# Antibody variants against prophage pi2 protein 23

The target was prophage pi2 protein 23: MMSDKRQGWLAELKAGDLVIIEYPRSSSTVKKVDKITPTGRINIESYVFNQNGLAMGWDYSAPRLAQYSTEAHQKIKDYRKRNVLALELRNKNFKSLPLEKLVKIKEIIEGSGDE

The starting antibody Fv, numbered sequentially along each chain: VH: EVQLVESGGGLVQPGGSLRLSCAASGFTFSKFFMNWVRQAPGKGLEWVGEIKLLLDGSTTHYAESVKGRFTISRDDSKNSLYLQMNSLKTEDTAVYYCARLDPTPAPPKEGGGPKQPWGQGTTVTVSS VL: DIVMTQTPLSLSVTPGQPASISCKSSQSLLSKFGITWLNWVLQKPGQSPQRLIYNASNRASGVPDRFSGSGSGTDFTLKISRVEAEDVGVYYCMQLLANVTFGQGTKLEIK

Structure prediction before any mutation:
């Protein structure tokens, strides 16, 4: 039976804390810790992370935990919002819009880069 | 009991269009990248393209040989992957597979893990 | 695009003899977390591809120890120490760092 040997910021985690889950080839997510076991395993939704913050059940490409910060959280939100908006705009039927709107959209896209 | 079933293959003339579908089951489809891979008669595997997750903007990437002519889309509510093929060439003749390739962001309980399930393939023949 | 180049494209090997396949990538496949995104797969006649080697050098479960992978960065090698009849098929290297791309394949046949 292994004891809890978490180090550094991982040792300070408790249920209810926010963490970042980093994926090898996908955008990060922010999640809340559900439970910390006596052996130092960290349960988050369907994931179980070992005491080094590495998800169990993968052979080499396991998700891993990173320390939460409000700055990192905002970057994740902005990235996701940007991606969703870009998809919506890509799928928009611009031909159905009034000419006046198309002119304004074109001006915004080709205009100032400082806003 | 992960299954991927392709459909929509057939015979088409050069310059024509065809839409392939892939029905997925046995896993949380919306949490997996999906890929199209093709294999021309007597040739090797050629990746066609991928589509990522909604949280990544459903970003698509394509092999140079099909860029501009093929469009990958997904409908997570229907557990379905699509390949729209336009301006078809004889060189596009192949068996087309949908596939789940590593890595995935999903946990094992949602179908994640080391397995790389492939469909049975659907044959596209581009000929006059 | 990351280009994967395999050599040779065809091998004809006497059973019991070694075989070696080279794969080169157009850029490094080393990524964050220390992962090298290089897999070797085998497509046996009439079958879907199966994973042999992942992370450049790790054998997948159930793969005999006569298969070994080596290399780093951009240069990779798959070795079979003693080729057996069931080893026939087409071997591909594939990268998973950016998109997915396959090498051209190396067909292994028994003399």
């Amino acid at each position: 039976m292994m004891s809890d040997k978490r180090q550094g910021w991982l040792a300070e985690l408790k249920a209810g804390d926010l963490v970042i889950i980093e994926y090898p080839r996908s955008s990060s997510t922010v999640k809340k810790v559900d439970k910390i076991t006596p052996t130092g395993r960290i349960n988050i939704e369907s994931y179980v992370f070992n005491q080094n913050g590495l998800a169990m059940g993968w052979d080499y490409s396991a998700p891993r935990l990173a320390q939460y910060s409000t700055e990192a959280h905002q970057k994740i939100k902005d990235y996701r919002k940007r991606n969703v908006l870009a998809l919506e705009l890509r799928n928009k039927n611009f031909k159905s819009l009034p000419l006046e709107k198309l002119v304004k959209i074109k001006e915004i896209i080709e205009g100032s880069g400082d806003e | 009991e992960v299954q991927l079933v392709e459909s929509g293959g057939g015979l088409v003339q050069p310059g024509g269009s065809l839409r392939l579908s892939c029905a997925a089951s046995g896993f949380t489809f919306s949490k997996f990248f999906m890929n199209w891979v093709r294999q021309a008669p007597g040739k090797g595997l050629e990746w066609v393209g991928e589509i990522k997750l909604l949280l990544d903007g459903s970003t698509t990437h394509y092999a140079e040989s099909v860029k501009g002519r093929f469009t990958i889309s997904r409908d997570d509510s229907k557990n379905s992957l699509y390949l729209q093929m336009n301006s078809l060439k004889t060189e596009d003749t192949a068996v087309y597979y949908c596939a789940r390739l590593d890595p995935t962001p999903a946990p094992p309980k949602e179908g994640g893990g080391p397995k790389q399930p492939w469909g049975q393939g659907t044959t596209v023949t581009v000929s006059s | 695009d990351i280009v994967m180049t395999q050599t040779p494209l065809s091998l004809s090997v006497t059973p019991g003899q070694p075989a070696s396949i080279s794969c080169k990538s157009s850029q490094s496949l080393l990524s964050k977390f220390g992962i090298t995104w290089l897999n070797w797969v085998l497509q046996k006649p009439g079958q879907s591809p199966q994973r042999l080697i992942y992370n450049a050098s790790n054998r997948a479960s159930g793969v005999p120890d006569r298969f070994s992978g080596s290399g780093s960065g951009t240069d990779f090698t798959l070795k079979i120490s003693r080729v057996e009849a069931e080893d026939v098929g087409v071997y591909y290297c594939m990268q998973l760092l950016a998109n997915v791309t396959f090498g051209q394949g190396t067909k292994l046949e028994i003399k």

All structures and changes in binding described here were predicted by computation, not measured.

1. Here heavy-chain D56H/P105W was examined, and predicted binding was diminished. In the parent sequence, heavy-chain D56 hydrogen-bonded to target S26 and S27, while P105 rested against target Y23 and made a backbone hydrogen bond to target Y47. The variant could not be placed reliably on the target, so its contacts were unknown. Losing a carboxylate suited to serine hydroxyls could have hurt, as could the bulk of tryptophan. Neither replacement was kept.

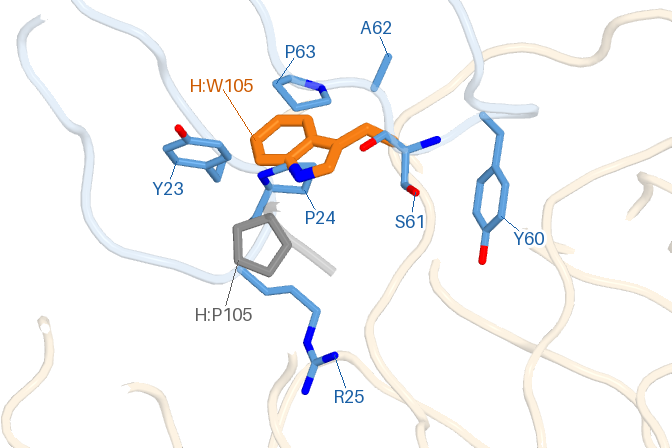
Heavy-chain P105W laid onto the parent's pose, with the old side chain in gray, the new one in orange, and target residues including Y23, P24 and Y60 in blue. The close-ups each come from a single predicted structure, whose polar contacts are dashed; a bond that most other predictions lack is treated as absent in the text.

2. Variant heavy-chain S58M/P114G behaved as an improved binder in the predictions. Methionine lay against target L87 as serine had, and its longer, nonpolar side chain plausibly suited that helix leucine better. Glycine, like the proline before it, only grazed target D59, though it may have freed the CDR-H3 backbone. Either could have supplied the gain, and both entered the parent sequence.

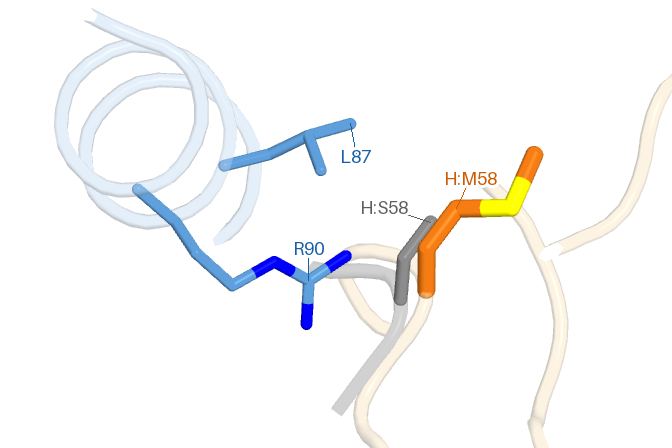
Heavy-chain S58M beside target L87 and R90.

3. With heavy-chain L55A/E110D in place, the parent sequence was predicted to remain the better binder. L55 had leaned on target S27 and made a backbone hydrogen bond to target N83, whereas alanine merely brushed target R80 and N83. Shortening E110 to aspartate removed a faint contact with target S46. The leucine had more to lose, making its removal the likelier cause, and the pair was dropped.

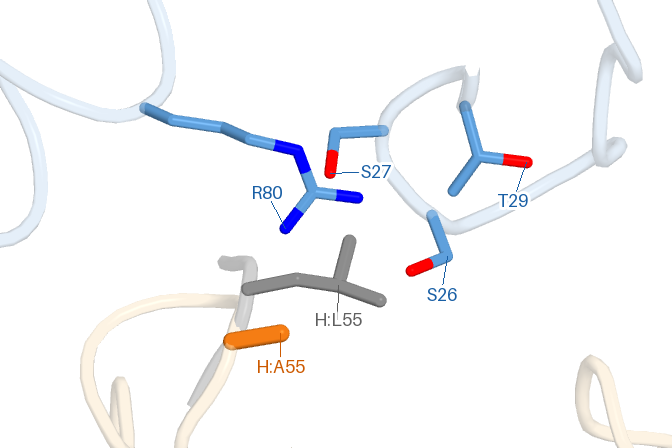
Heavy-chain L55A with target S26, S27, T29 and R80.

4. Here heavy-chain T59A/light-chain N39E was examined, and predicted binding was essentially unaffected. Heavy-chain position 59 had no lasting contact with the target before or after. The light-chain glutamate turned a marginal contact with target Y60 into a hydrogen bond, but the cost of drawing a charged group out of water may have cancelled the benefit. The parent sequence stayed as it was.

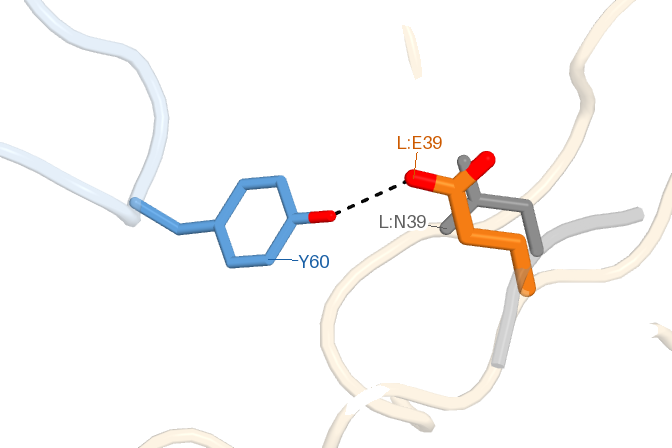
Light-chain N39E next to target Y60.

5. Variant heavy-chain P103A/G113K was modelled as a binder roughly equivalent to the parent sequence. P103 had sat against target R25 and S61, and G113 had skimmed target G57, W58 and D59. Neither new residue held a contact, and heavy-chain P107 also slipped off target S46. These contacts apparently contributed little in this background. The replacements were not carried forward.

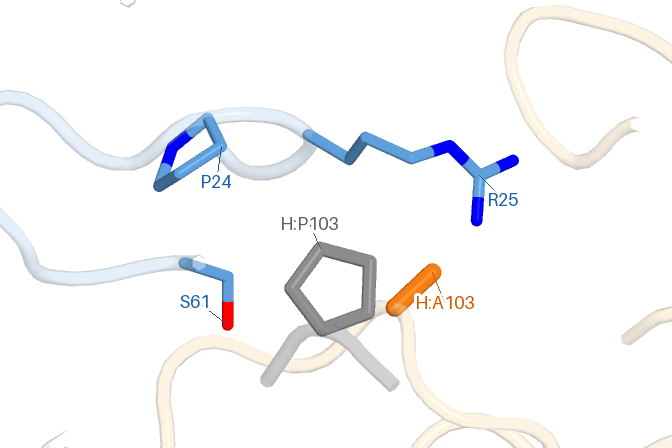
Heavy-chain P103A near target P24, R25 and S61.

6. With heavy-chain T104G/P105T in place, the parent sequence was outperformed in predicted binding. T105 kept proline's contact with target Y23 and its backbone hydrogen bond to target Y47, giving up target S26, while position 104 stayed at the margin of the interface. Elsewhere, the backbone of heavy-chain G114 gained a hydrogen bond to target D59, and light-chain K32 bonded to the backbone of target Y23. A more flexible CDR-H3 may have let the whole interface settle. Both replacements joined the parent sequence.

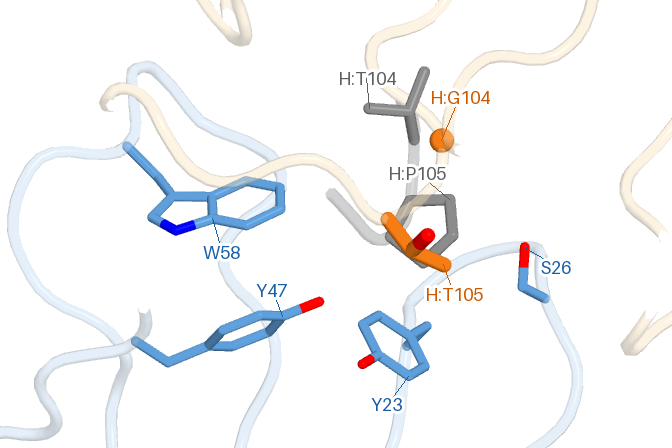
Heavy-chain T104G/P105T with target Y23, S26, Y47 and W58.

7. Here heavy-chain D56T/light-chain F33A was examined, and predicted binding was greatly diminished. Heavy-chain D56 had hydrogen-bonded to target S26 and S27, including the S27 backbone, and light-chain F33 had covered target E22, Y23, P24 and R64. No dependable bound arrangement emerged for the variant. Threonine lacks aspartate's charge and reach, and alanine offers far less surface than a ring, but the blame could not be divided. Both were discarded.

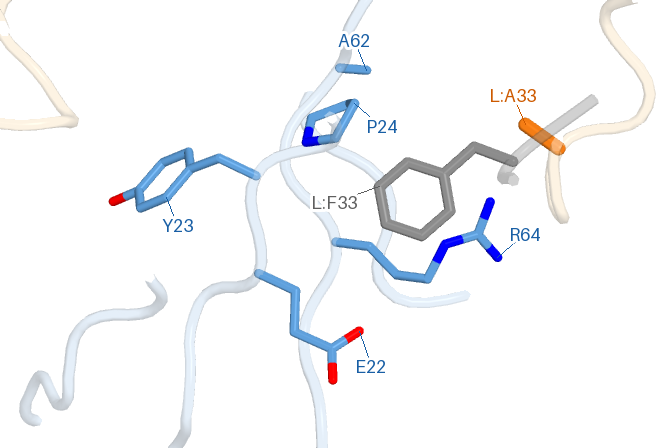
Light-chain F33A among target E22, Y23, P24 and R64.

8. Variant heavy-chain L54D/L55D behaved as a severely compromised binder in the predictions. L54 had made no persistent contact, but L55 had rested on target S26 and S27. The variant's position on the target was too uncertain to read contacts from. Placing aspartates beside heavy-chain D56 removed nonpolar surface and crowded negative charge into CDR-H2, which may have distorted the loop. The parent sequence was retained.

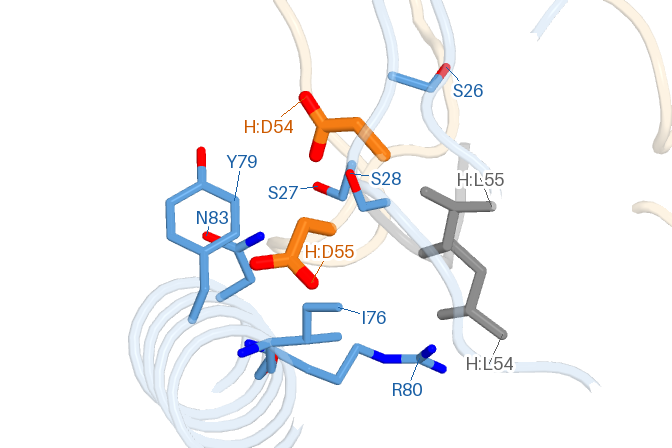
Heavy-chain L54D/L55D laid onto the parent's pose, near target S26, S27, R80 and N83.

9. With heavy-chain L55F/D56Q in place, the parent sequence was expected to be by far the better binder. Both original residues had engaged target S26 and S27, and the variant yielded no trustworthy complex. Phenylalanine is still hydrophobic and glutamine can still form hydrogen bonds, so this part of the target seemed sensitive to exact size or charge. Neither replacement was adopted.

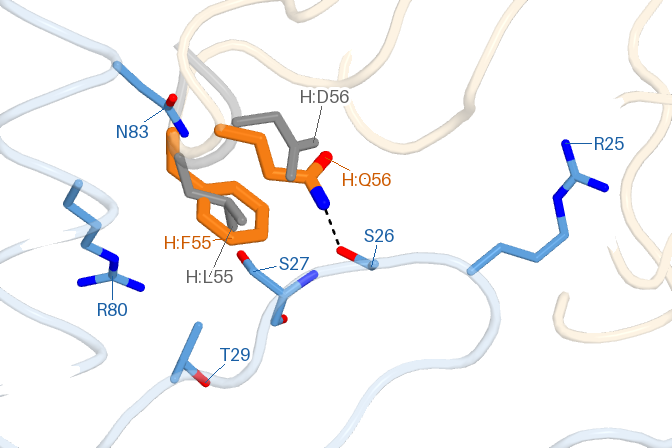
Heavy-chain L55F/D56Q with target residues including S26, S27, R80 and N83.

10. Here heavy-chain T105W/light-chain L97Y was examined, and computed binding was diminished. Tryptophan preserved threonine's contacts with target Y23 and Y47 and also reached target T29, while tyrosine lost leucine's slight touch on target R25. Heavy-chain L55 traded target S26 for R80, and the hydrogen bonds gained in variant 6 disappeared. Together with variant 1, this suggested that a large ring at heavy-chain 105 disturbed the surrounding fit, though tryptophan was never tested alone. The pair was set aside.

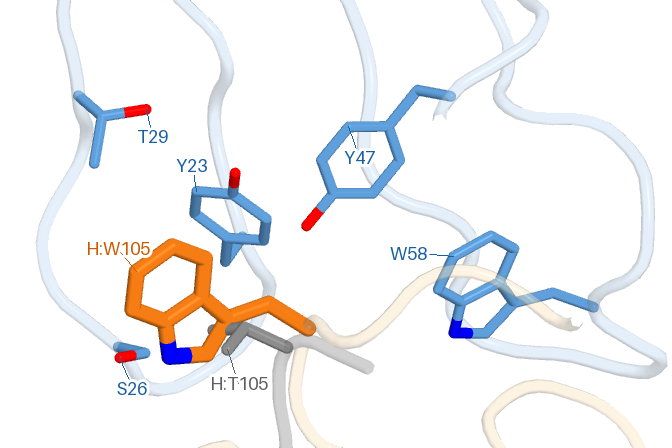
Heavy-chain T105W beside target Y23, T29, Y47 and W58.

11. Variant heavy-chain G57Y/light-chain F33H was modelled as a compromised binder. Where glycine had hardly met the target helix, tyrosine spread over target Y79, R80, N83 and V84, but heavy-chain M58 lost its hold on target L87. Histidine kept the backbone hydrogen bond to target R64 and none of phenylalanine's packing. Heavy-chain G114 also lost its bond to target D59. The new helix contacts apparently did not repay these losses, and the parent sequence stood.

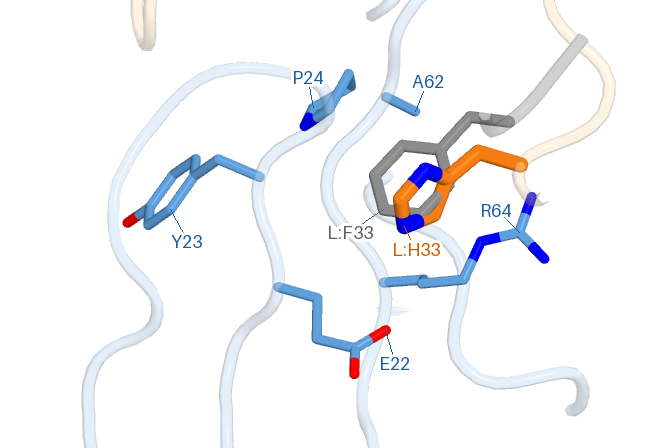
Light-chain F33H with target E22, Y23, P24 and R64.

12. With light-chain F33G/I35E in place, the parent sequence was about matched in predicted binding. Glycine left only a glancing contact with target R64, and light-chain K32 let go of target Y23 and P24. Glutamate gave up isoleucine's contact with target P24, but stayed against target Y60 and hydrogen-bonded to the backbone of target S61. Heavy-chain G113 took over from G114 in bonding to target D59, and heavy-chain Q116 bonded to target Y60. The light-chain F33 ring was thus dispensable here, perhaps because polar contacts compensated. The variant was not taken forward.

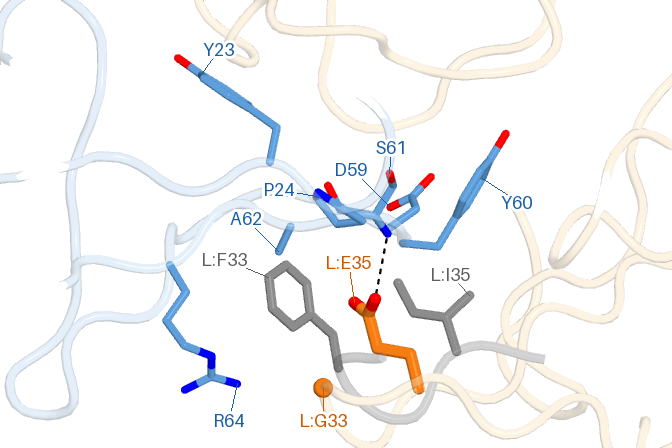
Light-chain F33G/I35E near target P24, Y60, S61 and R64.

13. Here heavy-chain P107S/G114I was examined, and predicted binding was enhanced. Serine maintained proline's packing against target S46 and Y47 and added a hydrogen bond to S46, a natural partner for a small hydroxyl group. Isoleucine exchanged glycine's backbone hydrogen bond to target D59 for packing against that residue. Light-chain R51 engaged target D59 more fully and heavy-chain F32 met target W58, although heavy-chain L55 left target S26 and light-chain W37 left target Y60. The gain could not be assigned to either replacement alone, and both passed into the parent sequence.

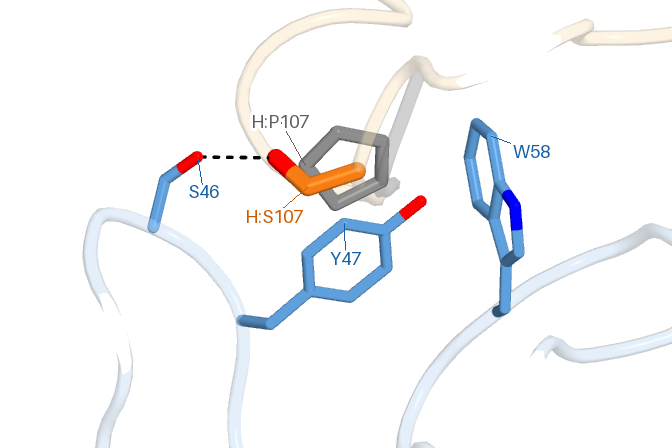
Heavy-chain P107S with target S46, Y47 and W58.

14. Variant heavy-chain P103A/A106P behaved as a compromised binder in the predictions. A106 had hydrogen-bonded through its backbone to target Y47 and W58. Proline kept the Y47 bond but only lay against W58, consistent with its lack of a backbone NH. Alanine at 103 retained target Y60 and lost W58, while the bonds from heavy-chain T105 to target Y47 and heavy-chain D56 to target S27 also went. Because P103A had been tolerated in variant 5, albeit in an earlier background, suspicion fell on A106P. Neither was kept.

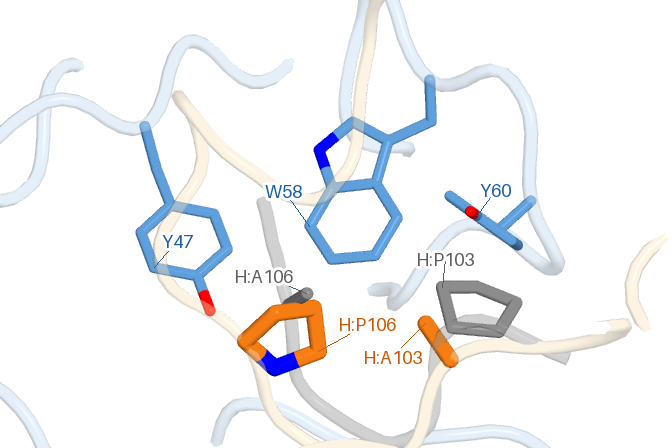
Heavy-chain P103A/A106P beside target Y47, W58 and Y60.

15. With heavy-chain L53Y/A106I in place, the parent sequence was predicted to be much the better binder. Position 53 only brushed target S26 as either leucine or tyrosine. Isoleucine at 106 lost the backbone hydrogen bonds to target Y47 and W58, possibly because its branched side chain held the loop away. Heavy-chain F32 and L55 also came off target W58 and S27, respectively. New contacts elsewhere with target S46 and R25 did not rescue the variant, and it was dropped.

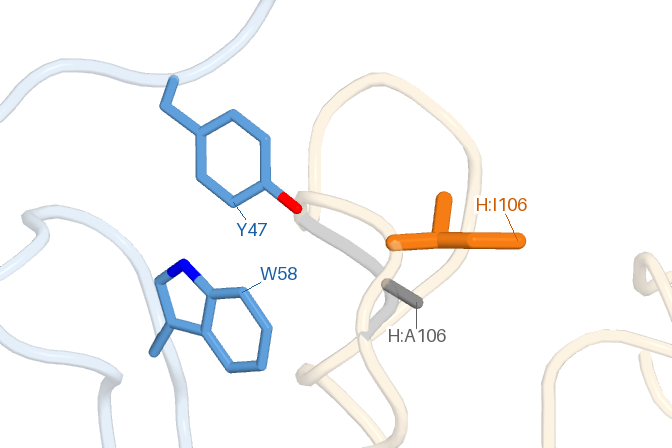
Heavy-chain A106I next to target Y47 and W58.

16. Here heavy-chain A106P/light-chain A60S was examined, and predicted binding was sharply diminished. Proline pressed against target W58 but made none of alanine's backbone hydrogen bonds, and again heavy-chain T105 lost its bond to target Y47 and heavy-chain F32 its contact with target W58. The light-chain serine gave up only a faint contact with target D59. The pattern pointed to disrupted backbone pairing in CDR-H3, and the parent sequence was left unchanged.

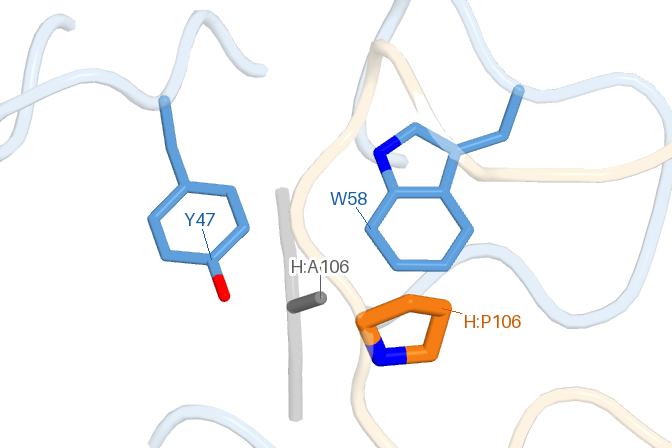
Heavy-chain A106P with target Y47 and W58.

The best design overall was variant 13, which carried heavy-chain S58M/T104G/P105T/P107S/P114I relative to the start and an unchanged light chain. It was predicted to bind far better than the starting antibody, with moderate confidence in the modelled interface.

Its sequence was: VH: EVQLVESGGGLVQPGGSLRLSCAASGFTFSKFFMNWVRQAPGKGLEWVGEIKLLLDGMTTHYAESVKGRFTISRDDSKNSLYLQMNSLKTEDTAVYYCARLDPGTASPKEGGGIKQPWGQGTTVTVSS VL: DIVMTQTPLSLSVTPGQPASISCKSSQSLLSKFGITWLNWVLQKPGQSPQRLIYNASNRASGVPDRFSGSGSGTDFTLKISRVEAEDVGVYYCMQLLANVTFGQGTKLEIK

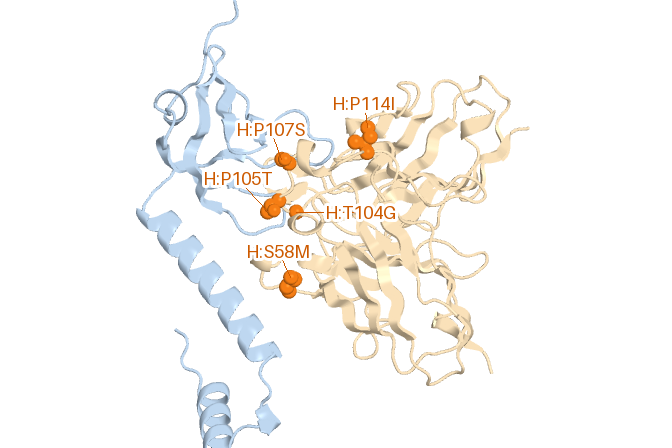
The whole final complex, with the target in pale blue, the binder in pale orange and the side chains that differ from the start as orange spheres.

The predictions favored a binder that gripped the target loops around R25 and D59, along with the strand residue Y47. In the best design, target R25 formed salt bridges with heavy-chain E50 and D102 and lay against the aromatic heavy-chain F33 and light-chain W37. Target D59 paired with light-chain R51, while light-chain Y54 and heavy-chain F32 supplied rings for target Y60 and W58. These binder positions were never varied, so the case for them rested on the modelled structure alone.

Among the varied heavy-chain positions, the predictions favored leucine at 55 and aspartate at 56 facing target S26 and S27, with nonpolar methionine at 58 against target L87. In CDR-H3 they favored glycine at 104, threonine at 105, a small alanine at 106 with its backbone free to bond, a serine hydroxyl at 107 for target S46, and isoleucine at 114. They disfavored replacing heavy-chain L55 or D56, putting tryptophan at 105, and putting proline or isoleucine at 106. Because replacements always came in pairs, each preference was an inference, and the best supported were to preserve the CDR-H2 contacts with the target serines and the CDR-H3 backbone bonds to target Y47 and W58.